Q: How does a nanobody grip a site that is mostly beta strands, where oily side chains lie among charged ones and an acidic loop runs alongside? The target is the potassium transporter TrkA from Actinomycetota, possibly just one domain of it.

Target sequence: MHIDRTTVPGSGTLHHIVTRGGIRLAVLVGRDGDRQVFVYDDAKDEPATEVLLAPDEADGLAEILHSRPIADRVRTLERRVDALIGERGS

Starting nanobody: EVQLVESGGGLVQPGGSLRLSCAASGFTSNYSIDYWVRQAPGKGLEWVATIISSSGRTYYVDSVKGRFTISRDNAKKSLYLQMNSLRAEDTAVYYCARIPLIFYSGSDGGPGTEYRGQGTLVTVSS

A: It has to cover nonpolar surface without stranding polar groups away from water. Every structure and outcome here is computed, and none is measured. Each mutant is built on and compared with the best design so far, the template. Swaps are always in the binder.

Q: Y35 in CDR1 rests on target P9. In CDR3, Y104 meets target D45 and G112 grazes target T6 and H16. I only have budget for better binders. Does Y35A with Y104N and G112K qualify?

A: It doesn't; predicted binding goes down. No reliable pose emerges, so lost ring contacts and added lysine bulk remain equally plausible causes.

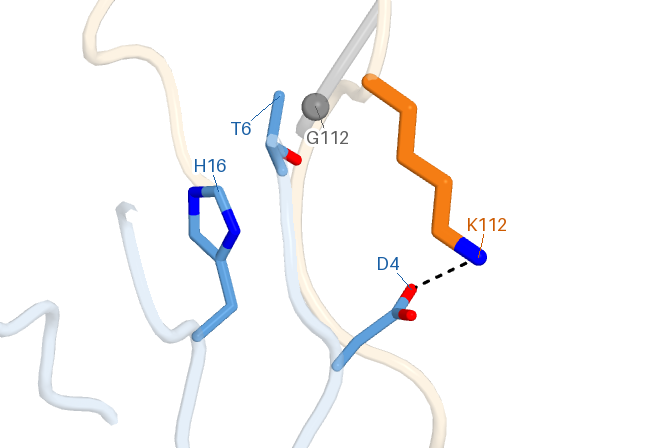
G112K near target D4, T6 and H16, with the old side chain gray, the new one orange and target residues blue. Only one of the repeated predictions is pictured each time, with dashes for its possible hydrogen bonds; only those that persist from model to model count as bonds in the text.

Q: Y31 in CDR1 lies against target E46 and P47. F103 in CDR3 nestles among target H16, I17, V18, R24, L25 and Y40. Does Y31N with F103D improve recognition?

A: No, predicted recognition worsens, and the placement is uncertain. A carboxylate probably suits that largely nonpolar pocket poorly, though Y31N may contribute.

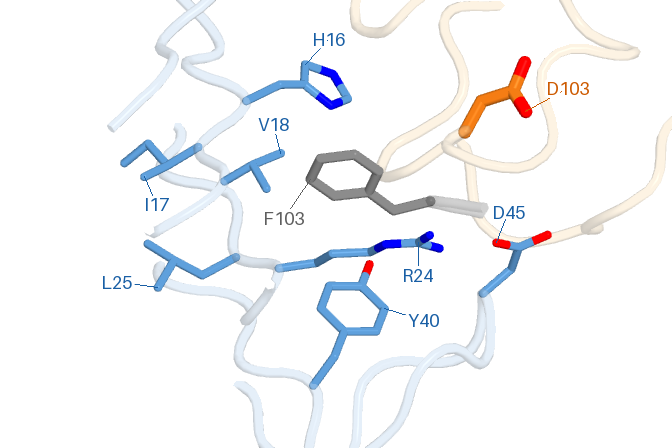
F103D among target H16, I17, V18, R24, L25 and Y40.

Q: S54 in CDR2 hydrogen-bonds to target E50, and S105 in CDR3 brushes target R24 and D45. Is S54R with S105N an improvement?

A: No; modelled binding is neither better nor worse. The arginine bonds to the backbone of target P47 and A48, while the asparagine meets target R24 and bonds to D42 and D45. These exchanges apparently balance out.

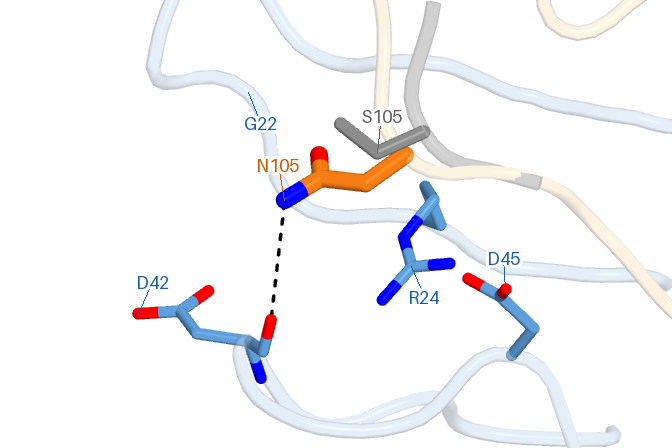
S105N near target R24, D42 and D45.

Q: Suppose S54R comes with Y104G instead, removing the ring beside target D45. Does that mutant earn a place in my budget?

A: It doesn't; predicted binding is flat. The arginine leans on target E50 and the glycine makes little contact, while binder W47, R57 and G106 gain contacts. The ring seems dispensable, unless those gains mask its loss.

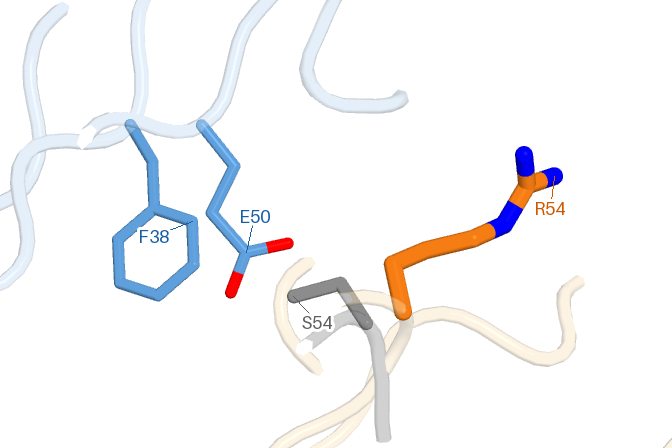
S54R beside target F38 and E50.

Q: Does recognition improve when the pocket swap F103D joins G109N, at a CDR3 position that skims target D4?

A: No, it is predicted to worsen. Without a dependable pose, I can only suspect the missing phenyl ring again.

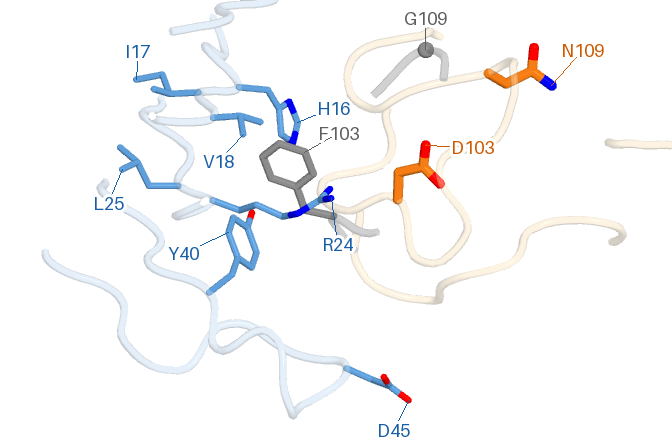
F103D and G109N, with target H16, V18, R24, Y40 and D45.

Q: S55 in CDR2 just reaches target Q36 and E50. Is S55H with F103D an improvement?

A: No, a predicted regression, again with no settled pose. F103D has now lost with three different partners, which implicates it without isolating it.

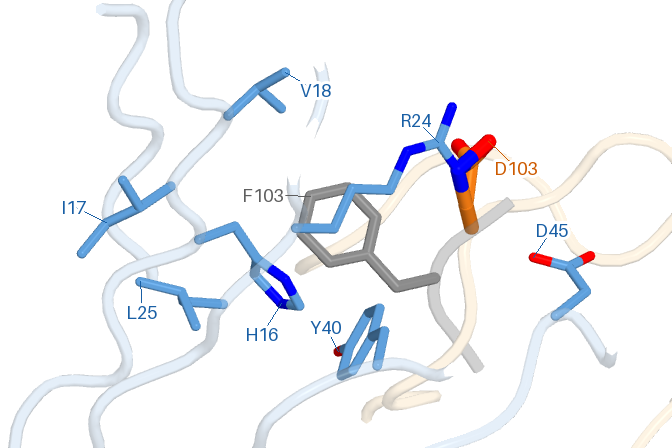
F103D surrounded by target H16, I17, V18, L25 and Y40.

Q: Y35 covers target P9, and I99 in CDR3 covers target V8. Is Y35H with I99E worth funding?

A: It isn't; computed binding falls steeply, and no trustworthy pose remains. Both swaps bring polarity to a nonpolar patch, where burying glutamate would likely be costly.

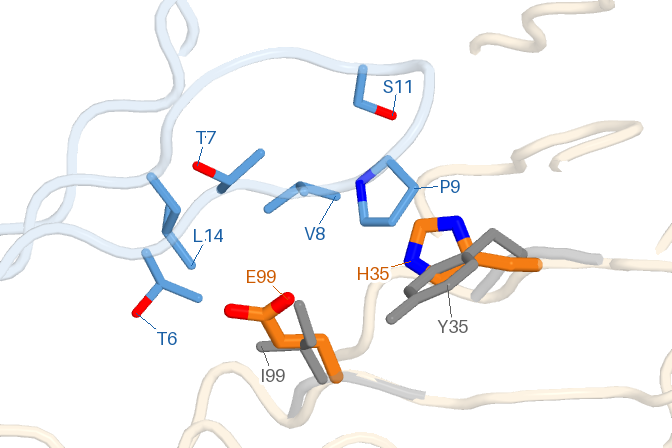
I99E and Y35H near target V8, P9 and L14.

Q: I102 in CDR3 presses against target D45 and E46. Does I102T confer better recognition?

A: Yes, predicted recognition improves, and this becomes the template. Threonine keeps the contact with target D45. Backbone bonding to that residue shifts at binder F103 and extends to Y104, which also meets target R24. A smaller, polar side chain plausibly fits the acidic loop better.

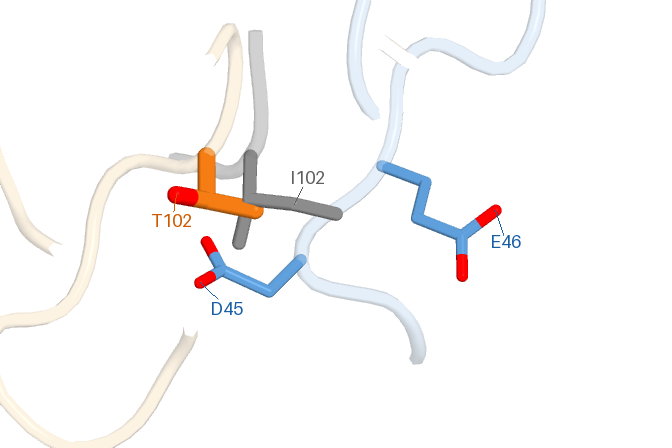
I102T beside target D45 and E46.

Q: S29 in CDR1 grazes target E46, T50 in CDR2 bonds to target S11, and Y104 now engages target R24 and D45. Do S29E, T50Q and Y104H together represent an improvement?

A: No, a large predicted regression. The pose is unresolved, so repulsion from target E46, crowding at S11 and the lost tyrosine are only candidate explanations.

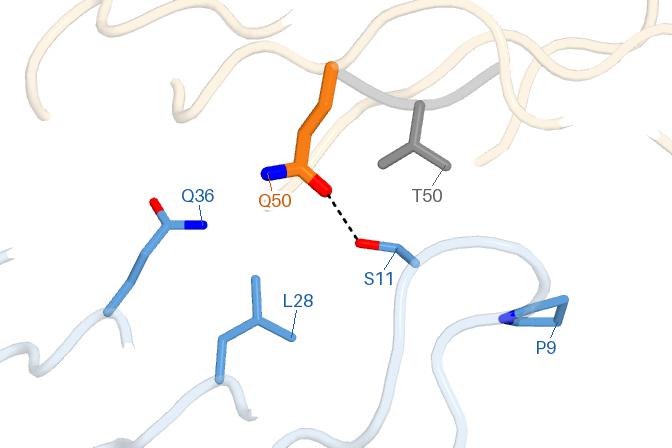
T50Q near target P9, S11, L28 and Q36.

Q: T102I restores isoleucine beside target D45, and T113S alters a CDR3 residue with no lasting contact. Does the pair qualify for my budget?

A: It doesn't; expected binding drops. Isoleucine still touches target D45, but binder Y104 no longer rests on target R24. That fits a reversal of the earlier gain, although T113S could matter too.

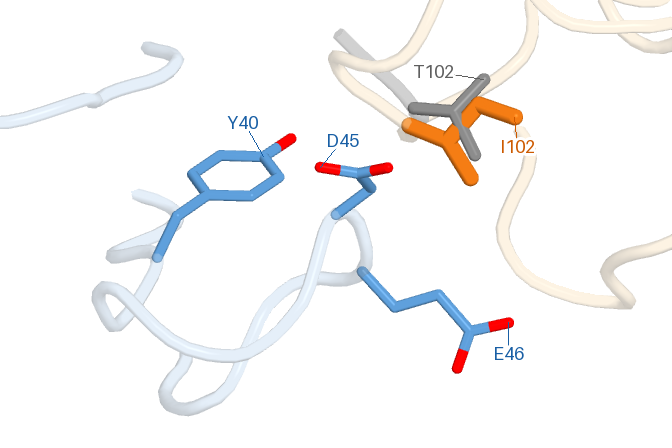
T102I near target Y40, D45 and E46.

Q: Y31 sits on target E46 and P47, F103 fills its pocket, and P111 in CDR3 touches target D4 and H16. Do Y31H, F103K and P111Y improve recognition?

A: No, modelled recognition worsens. Histidine keeps the old contacts, and tyrosine bonds to target R24. Lysine turns toward the backbone of target D41 and K44, abandoning H16, I17, V18 and L25. The vacated pocket is a likely cost.

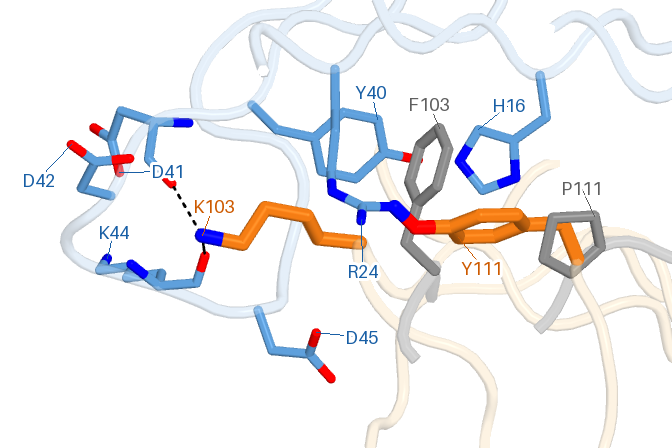
F103K and P111Y with target H16, R24, Y40, D41, K44 and D45.

Q: S54 still bonds to target E50, while G106 in CDR3 has no stable partner. Is the S54F, G106S mutant an improvement?

A: Yes, a predicted improvement, and both swaps enter the template. Phenylalanine spreads across target F38, P47, A48, T49 and E50, while the new serine finds no steady contact. Covering that surface probably outweighs the lost hydrogen bond.

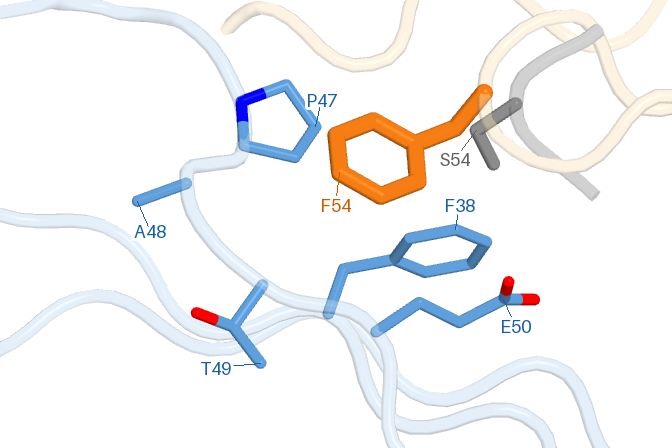
S54F with target F38, P47, A48, T49 and E50.

Q: Y104 lies against target R24 and D45, whereas D108 and E114, also in CDR3, make no regular contact. Should I spend on Y104D with D108G and E114T?

A: It qualifies; predicted binding goes up, and the template takes all three. The aspartate keeps a backbone bond to target D45 but puts like charges close together, and the threonine only brushes target T6. The contacts don't explain this gain.

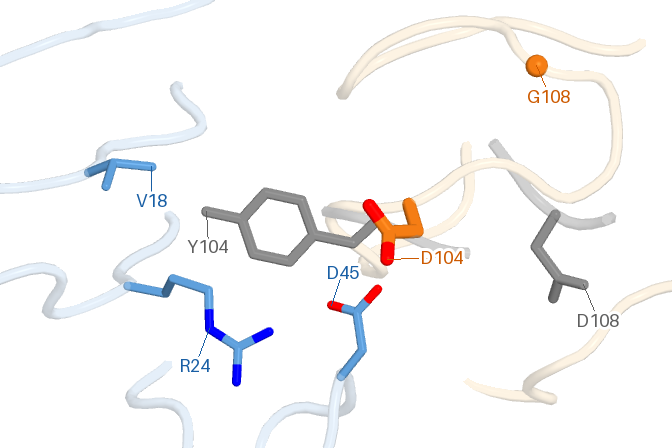
Y104D and D108G with target V18, R24 and D45.

Q: L101 in CDR3 tucks against target L14, F38 and P47, its backbone bonding to Y40. Does L101Y confer improved recognition?

A: No, computed recognition worsens. Tyrosine adds a backbone bond to target H16 but loses L14, and binder I52 slips off target F38. Leucine's shape seems to fit better.

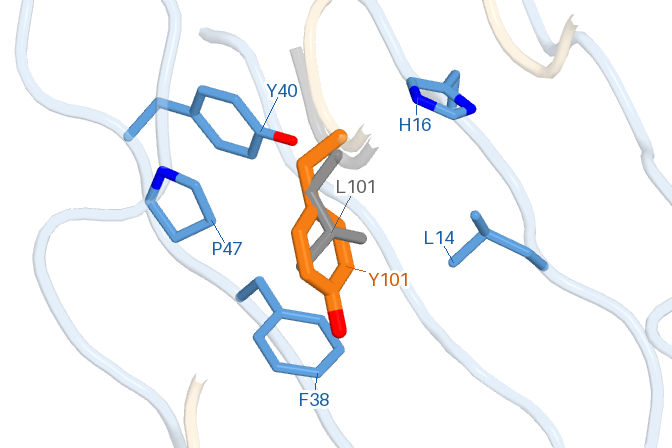
L101Y among target L14, H16, F38, Y40 and P47.

Q: F54 covers target F38 and the stretch from P47 to E50. Is F54S alone an improvement?

A: No, a large regression in predicted binding. Serine regains the bond to target E50 but gives up the broad packing, and binder L101 loses target P47. This single swap shows how much the template depends on the phenylalanine.

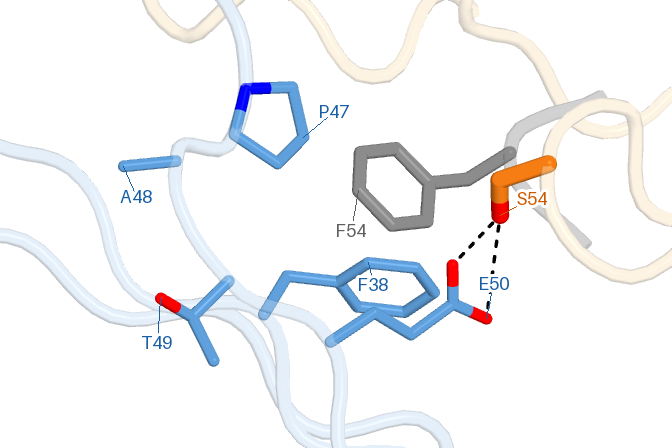
F54S near target F38, P47 and E50.

Q: Would F54R, a long charged side chain on that same surface, make my budget?

A: It wouldn't; predicted binding drops sharply. Arginine touches target E50 and bonds to the backbone of P47 and A48, but misses F38. Bulk and hydrogen bonds apparently cannot replace the ring.

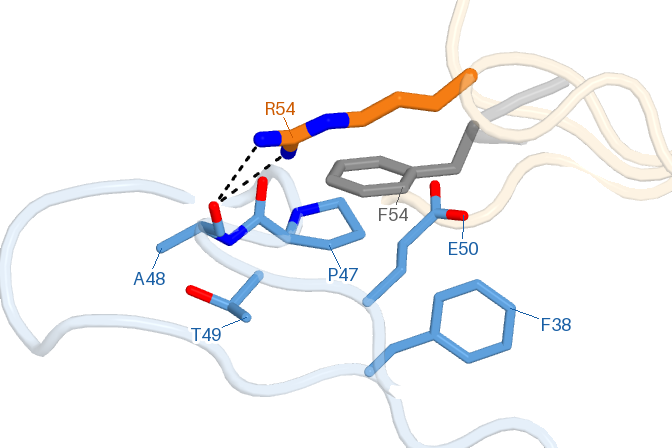
F54R near target F38, P47, A48 and E50.

Q: L101 contacts target L14, F38 and P47, while T102 touches target D45 and bonds through its backbone to H16. Does L101V with T102G improve recognition?

A: No, predicted recognition worsens greatly. Backbone bonds survive, but valine loses target L14 and P47, and glycine loses D45. Shorter reach and a floppier loop could both contribute.

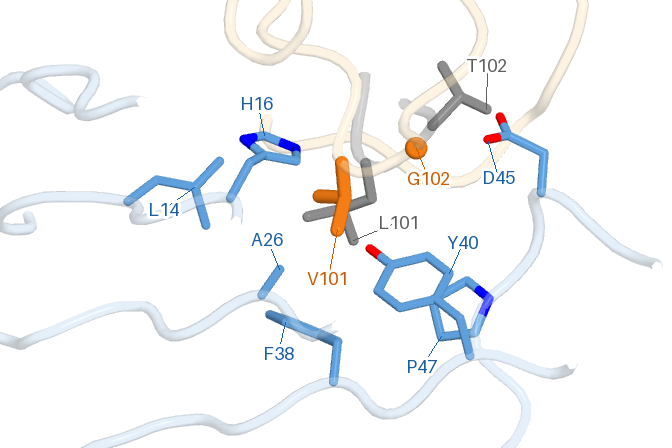
L101V and T102G with target L14, H16, F38, D45 and P47.

Q: F54N replaces the ring over target F38 and P47, and D104P changes a residue whose backbone bonds to target D45. Is this mutant an improvement?

A: No, a major regression in modelled binding. Asparagine holds only target E50, and proline, which lacks an amide hydrogen, loses the backbone bond. Either may hurt, though the missing ring echoes the other F54 swaps.

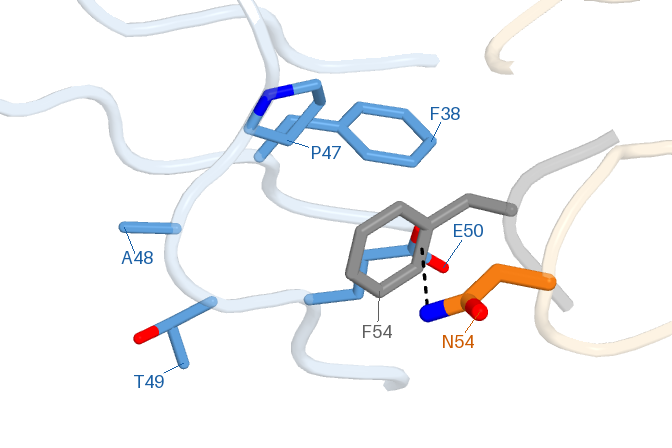
F54N beside target F38, P47 and E50.

Q: Which design comes out best overall?

A: The template carrying S54F, I102T, Y104D, G106S, D108G and E114T. It is predicted to bind far better than the start, with moderate confidence in the modelled interface.

Its sequence: EVQLVESGGGLVQPGGSLRLSCAASGFTSNYSIDYWVRQAPGKGLEWVATIISFSGRTYYVDSVKGRFTISRDNAKKSLYLQMNSLRAEDTAVYYCARIPLTFDSSSGGGPGTTYRGQGTLVTVSS

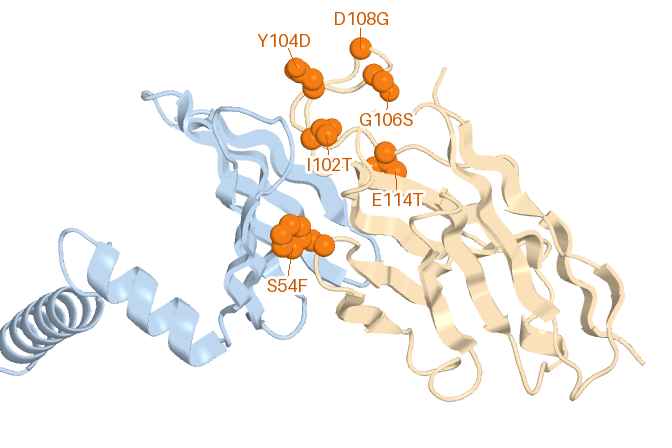
The whole final complex, with the target pale blue, the binder pale orange and side chains that differ from the start as orange spheres.

Q: So what does this target want from a binder?

A: The predictions favor well-fitted nonpolar side chains: phenylalanine at 54 over target F38 and P47, phenylalanine at 103 in the pocket around target V18 and L25, and leucine at 101 reaching target L14. Beside the acidic loop, they prefer threonine to isoleucine at 102, with backbone bonds from 103 and 104 to target D45. Position 104 need not be aromatic.

They also lean toward keeping binder Y35, T50 and I99, though that evidence, like the evidence for F103, comes from combined swaps. They disfavor charge at 99 or 103, resizing L101, and trading the ring at 54 for polar contacts.